# Mutating a minibinder against Phage Head-Tail Attachment

The site on Phage Head-Tail Attachment, a protein from Hyphomicrobiales, poses a problem of mixed chemistry. Greasy helical side chains lie near charged groups on strands and loops, so a binder must cover hydrophobic surface while leaving each charge either water or a partner.

Target sequence, possibly one domain of the protein: MSFLDDIPDLIADALGDDFLDAVLTRETVGAPDPATPWEPGAVTTTSYPCKAINDEWASSYLAGGLVNAGDCKVLVLASTLIVEPAPGDRITVRDETFTVVPEGRGQPAVSTDPAKATWTLRASR

Starting minibinder, 76 residues: SFFRIRRLLRRRYGRPGPYSLVEVADVIAEYAEDEEEARELIDMGVEYFAEEYGLNEDEMDFVRLILRLLVRHARQ

In silico complex, binder last:
Amino acid sequence: MSFLDDIPDLIADALGDDFLDAVLTRETVGAPDPATPWEPGAVTTTSYPCKAINDEWASSYLAGGLVNAGDCKVLVLASTLIVEPAPGDRITVRDETFTVVPEGRGQPAVSTDPAKATWTLRASR
Amino acid sequence: SFFRIRRLLRRRYGRPGPYSLVEVADVIAEYAEDEEEARELIDMGVEYFAEEYGLNEDEMDFVRLILRLLVRHARQ
Repeated sequence: MSFLDDIPDLIADALGDDFLDAVLTRETVGAPDPATPWEPGAVTTTSYPCKAINDEWASSYLAGGLVNAGDCKVLVLASTLIVEPAPGDRITVRDETFTVVPEGRGQPAVSTDPAKATWTLRASR
Repeated sequence: SFFRIRRLLRRRYGRPGPYSLVEVADVIAEYAEDEEEARELIDMGVEYFAEEYGLNEDEMDFVRLILRLLVRHARQ
């Protein structure tokens, strides 16, 4: 049995209460109506519940370095989110909403861990 | 190869191992007197798991994150 295989259950059993209720929100813009091509298409907003941590301790630790004011790192339990996060998604934790920002300064927008138990999001207010 | 954390674990749990992430984190939370010592003991815990399971650098970084979360949890 691989050491890493047990980590998802460990997180659920020992750390479950440390992760907070969160919502990832994604906007999708449809094609413009051919009759009014100058108007943007309809916007569809989809919400995905998940569990996440975004406190100052977690953000500082996950950043490993300097972050801009308002920037943070958000740790999401992968098993609680049915979609892969992407740049432009928004995540709301403790009534604060952050936007997943594009890769920059060698830092990816979204990364995972060797056990595939978490997503780490680079996010900005 | 970090004999201090192994000695604490053996004294605390009364057996030579192996130890779980929770067991290692609990000893760190119990024995560390400040944040600097907690970081040092976490580093030793990461090396313990790296040696025990042959972890690469990415796996070690992940274990460090998990230990930090578990230690924070245990100290609350």

All structures and outcomes here are computed predictions, and none has been measured.

Each variant is made from the reference, the best design so far, and compared with it. Mutations are always in the binder.

## L55->I and R72->Q

With L55->I and R72->Q in place, the binder is predicted to hold the target more loosely. Loop position 55 still touches target F3, but Q72, in helix 4, loses the arginine's salt bridge to target D55 and only grazes target W57. The binder also shifts, giving up contact with target P114 while gaining others, so the cause is hard to locate. Neither mutation is kept.

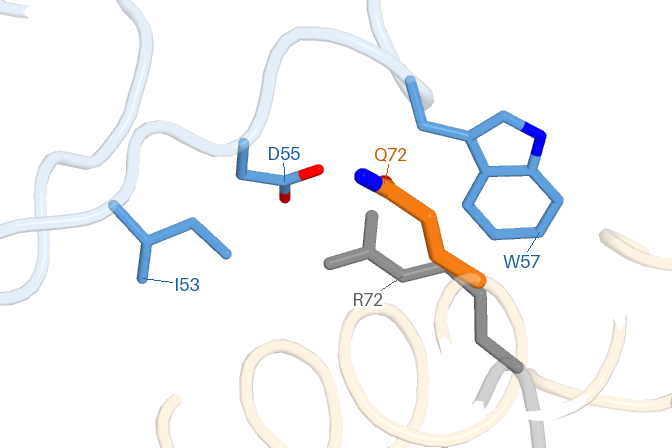
R72->Q near target I53, D55 and W57, with the old side chain gray, the new one orange and target residues blue. Each close-up shows one of several predicted models, with close polar atoms joined by dashes; some don't hold up in repeat predictions, and the text doesn't count them.

## I66->V and R72->N

The I66->V, R72->N variant brings no clear gain or loss in modelled binding. The shorter V66 draws back from target I7 and I11, while N72 rests on target W57 without a salt bridge to D55. That bridge appears dispensable here, unless the two mutations offset each other. The reference stands.

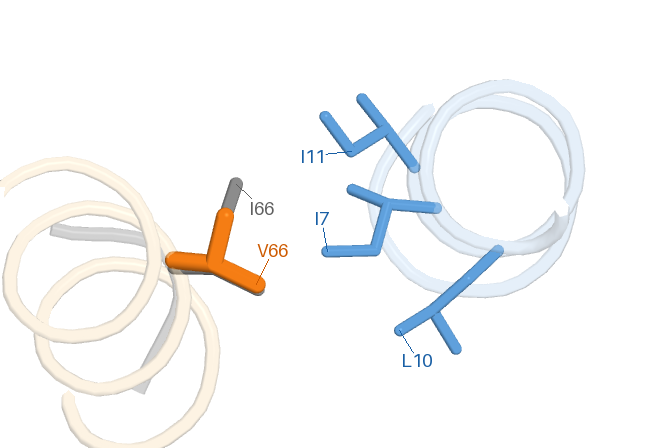
I66->V beside target I7, L10 and I11.

## R64->F and L69->F

Together, R64->F and L69->F are expected to weaken binding greatly. In the reference, binder R64 lies against target Y61, and binder L69 against target L15 and W57. Rigid rings may fit these spaces poorly, but the variant cannot be placed reliably on the target, so its contacts are unknown. It is dropped.

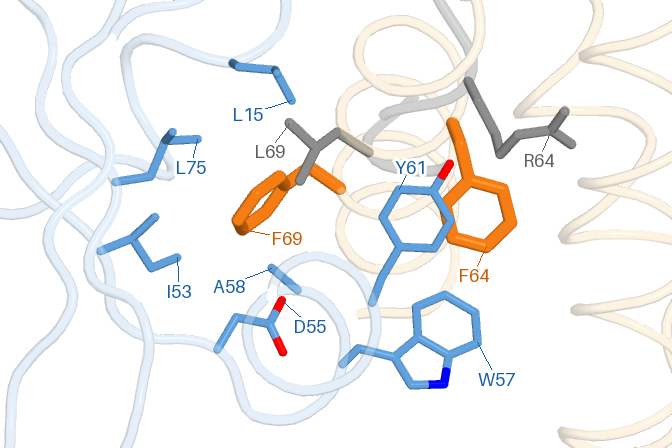
L69->F and R64->F with target L15, W57, Y61 and their neighbours.

## F62->N and L70->F

Predicted binding after F62->N and L70->F is far weaker, and both are discarded. Binder F62 normally sits between target I7 and the target loop from D113 to A115, while binder L70 covers target L10 and L15. No dependable pose emerges. Losing a broad nonpolar face at 62 or crowding position 70 could each be responsible.

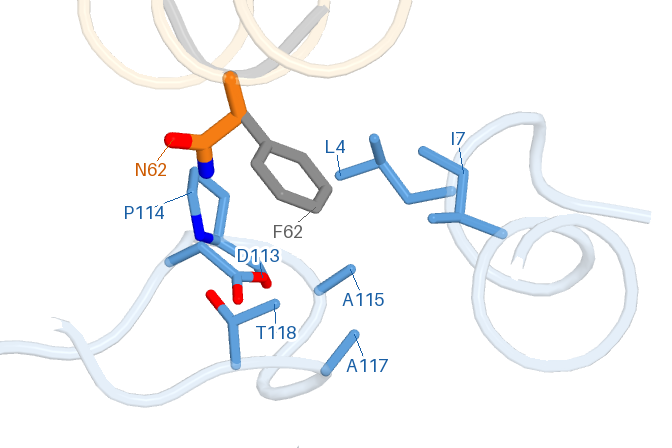
F62->N, laid onto the reference pose, with target I7, D113, P114 and A115.

## Y53->E and H73->R

Once Y53->E and H73->R are introduced, the modelled binder grips much more loosely. E53 still meets target F3, but brings a charge to a nonpolar ring. R73 keeps the hydrogen bond to the backbone of target A14, yet loses the histidine's hydrogen bond to target D18 and its contact with L15. A positive charge evidently does not guarantee pairing with a nearby acid. The reference is unchanged.

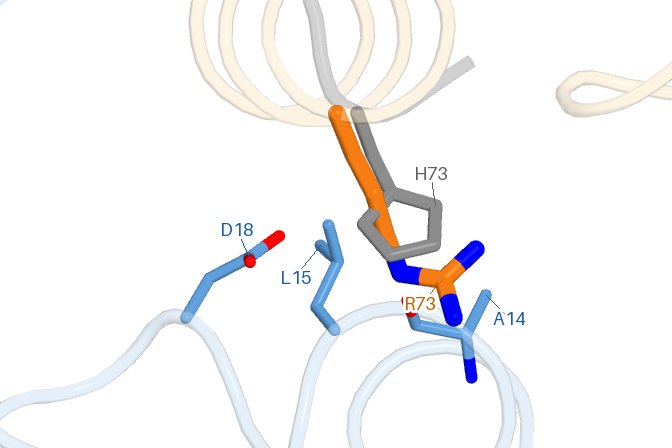
H73->R beside target A14, L15 and D18.

## Y53->S and L70->Y

The Y53->S, L70->Y variant is one to drop, with far worse predicted binding and no trustworthy placement. Judging from the old contacts, serine may be too small to cover target F3, and tyrosine may force bulk and a hydroxyl against target L10 and L15.

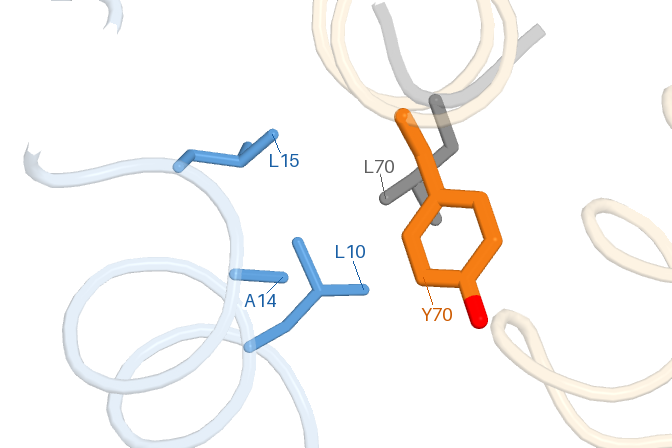
L70->Y beside target L10, A14 and L15.

## D58->E and R68->Y

D58->E with R68->Y is expected to leave binding about as it is. The longer E58 reaches target P114, which the aspartate only brushes. Y68 retains contact with target W57 but not Y61, and binder L69 comes away from that tryptophan. These gains and losses may cancel, and the pair is not carried forward.

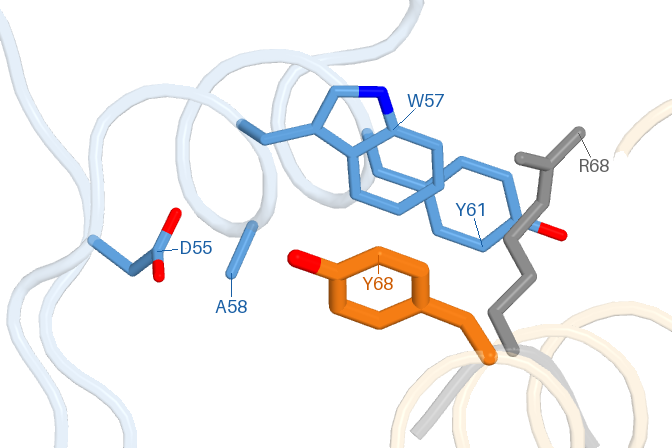
R68->Y with target D55, W57, A58 and Y61.

## R68->K and L69->I

Computed binding after R68->K and L69->I is much weaker, so the reference stays. The variant's position is too uncertain to show what becomes of the contacts with target L15, W57 and Y61. Both swaps look conservative, but lysine lacks arginine's flat guanidinium group and isoleucine branches nearer the backbone than leucine, which suggests that shape matters here.

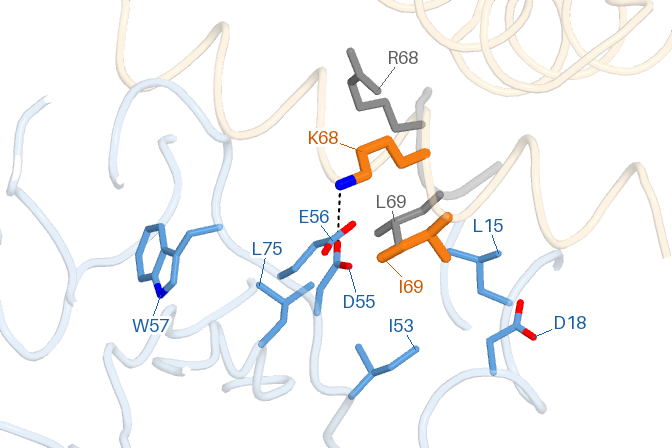
L69->I and R68->K with target L15, D55, W57 and nearby residues.

## L21->V and R72->H

Carrying L21->V and R72->H, the binder is predicted to attach more loosely. V21 still reaches target F3, I7 and L10, though with a smaller side chain. H72 touches target W57 but forms no salt bridge to D55, and binder R68 leaves that tryptophan. Since the N72 variant tolerates losing the bridge, that alone is an incomplete explanation. Both mutations are set aside.

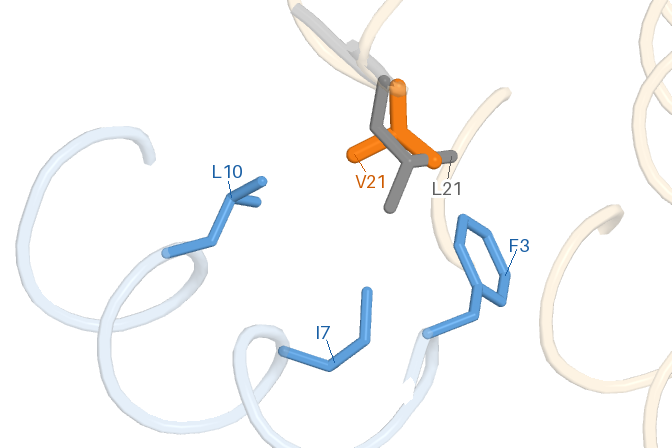
L21->V beside target F3, I7 and L10.

## E59->R and L69->E

The E59->R, L69->E variant is rejected, as its computed binding is far worse. One mutation reverses a charge beside target L4 and P114, and the other puts a carboxylate where leucine meets target L15 and W57. Burying that acid is probably costly, though there is no reliable pose to confirm it.

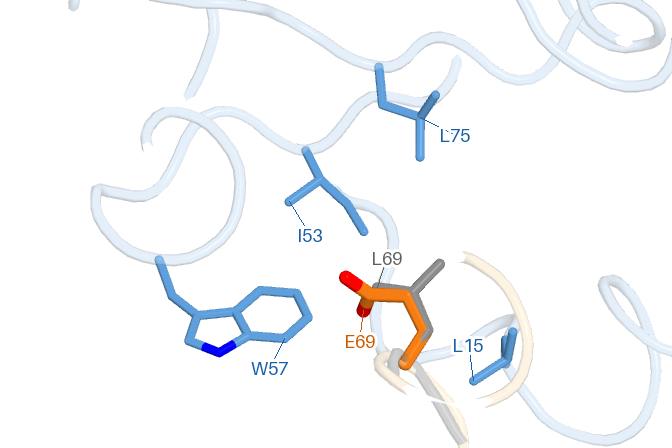
L69->E, laid onto the reference pose, with target L15, I53, W57 and L75.

## L65->Q and I66->V

L65->Q with I66->V is expected to improve binding, and this variant becomes the reference. Q65 gives up the leucine's contacts with target Y61 and L62, stays against target L75, and hydrogen-bonds to target D55 and K73. An amide both donates and accepts hydrogen bonds, which plausibly suits this acid and base pair.

Binder R68 trades target W57 and Y61 for a salt bridge to D55, while binder L69 trades target W57 for F19. V66 only skims target I7, L10 and I11. The contacts point toward Q65, but neither mutation is tested alone.

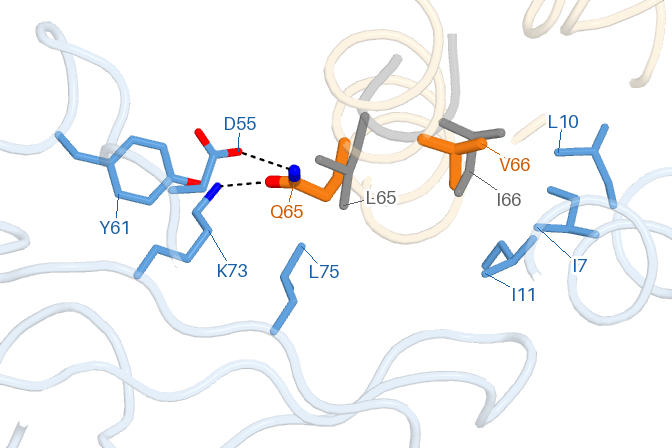
L65->Q and I66->V with target I7, L10, I11, D55, Y61, K73 and L75.

## R6->L and V22->I

Predicted binding after R6->L and V22->I is stronger, and both join the reference. I22, in helix 2, lies against target L10 as the valine does, and its extra carbon may fill the space better. Position 6 has no lasting target contact with either side chain, though leucine could affect the binder's own fold. The contacts do not settle which mutation helps.

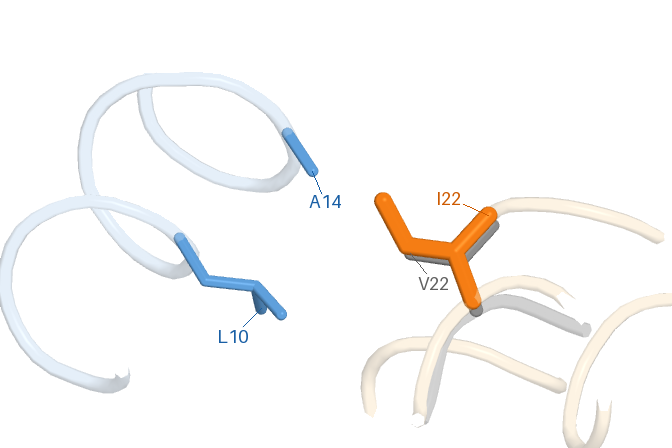
V22->I beside target L10 and A14.

## L21->M and F49->V

With L21->M and F49->V, the binder's modelled hold is looser, and neither is retained. M21 keeps target F3 but loses I7 and L10, suggesting that branched leucine spans this patch better. V49 still touches target F3, with less surface to offer than an aromatic ring.

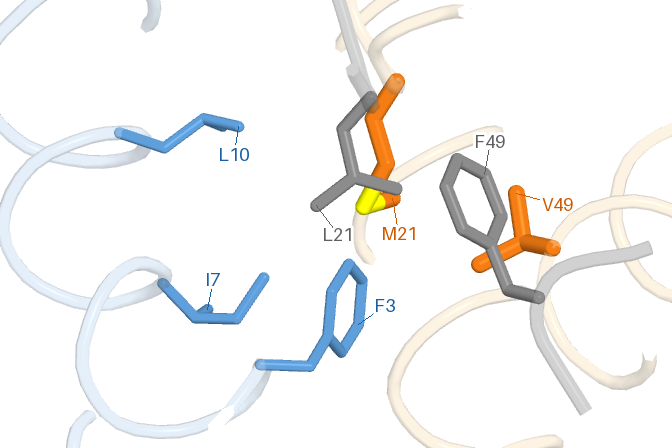
L21->M and F49->V with target F3, I7 and L10.

## F62->Y and L69->E

The F62->Y, L69->E variant is dropped for far worse predicted binding. Y62 preserves the phenylalanine's contacts and adds target L4 and a hydrogen bond to target D113. E69, however, abandons target L15 and F19 for Y61 and a hydrogen bond to W57, while binder Q65 loses target K73 and L75. The acid seems the likelier culprit, and tyrosine's own effect remains unknown.

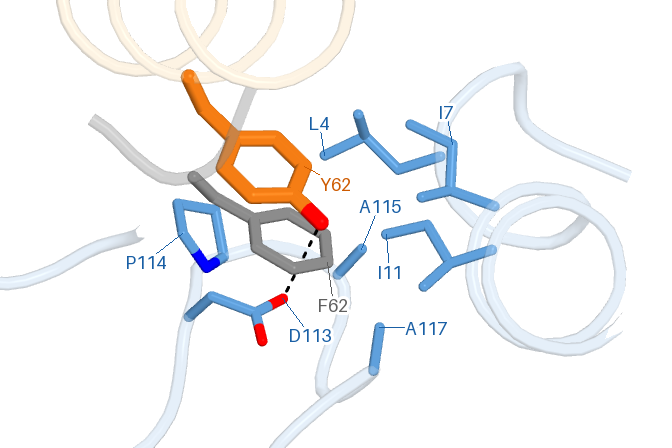
F62->Y with target L4, I7, D113, P114 and their neighbours.

## F49->M and E59->K

F49->M and E59->K are expected to weaken binding sharply, leaving the reference in place. Methionine replaces a ring against target F3, and lysine reverses the charge near target L4 and P114. Without a credible pose, the contacts cannot explain the loss, although it echoes the variant containing E59->R.

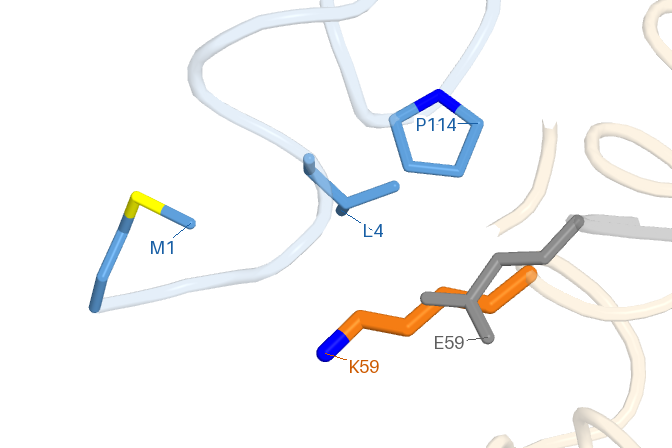
E59->K beside target M1, L4 and P114.

## L21->A and H73->R

Modelled binding after L21->A and H73->R is far weaker, and the pair is discarded. The variant finds no well-defined placement. Alanine is probably too short to span target F3, I7 and L10, and arginine may again fail to reproduce the histidine's contacts with target L15 and D18.

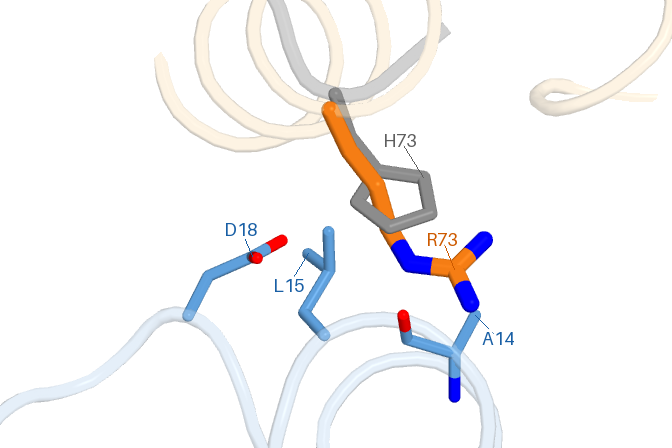
H73->R with target A14, L15 and D18.

## R6->L, V22->I, L65->Q and I66->V together

The best design carries these four mutations and is predicted to bind far better than the start, with a confidently modelled interface.

Final sequence: SFFRILRLLRRRYGRPGPYSLIEVADVIAEYAEDEEEARELIDMGVEYFAEEYGLNEDEMDFVRQVLRLLVRHARQ

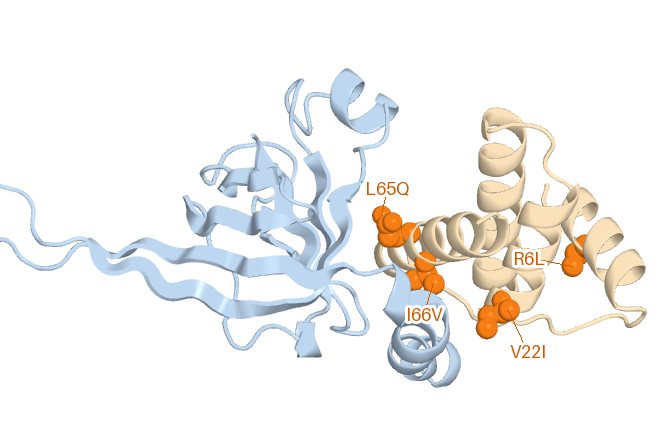
The whole final complex, with the target pale blue, the binder pale orange and side chains that differ from the start as orange spheres.

## What this target wants

The predictions favor nonpolar cover over the target's helices. Binder L21, F49, Y53, L55 and V63 gather around target F3, binder I22 and L70 meet target L10, and binder L69 lies against target L15 and F19. An aromatic ring at binder position 62 links target I7 to the loop around P114, while valine suffices at binder position 66.

Beside this surface, they favor matched polar partners: binder Q65 for target K73, binder R68 and R72 for target D55, and binder H73 for target D18. The salt bridge from position 72 appears negotiable.

They argue most consistently against replacing binder L69, since every variant with phenylalanine, isoleucine or glutamate there fares far worse. Other binder changes to avoid are rings at 70, positive charge at 59, arginine at 73, loss of the rings at 49 or 53, and replacement of L21. All mutations come in pairs, so each of these single-position preferences remains an inference.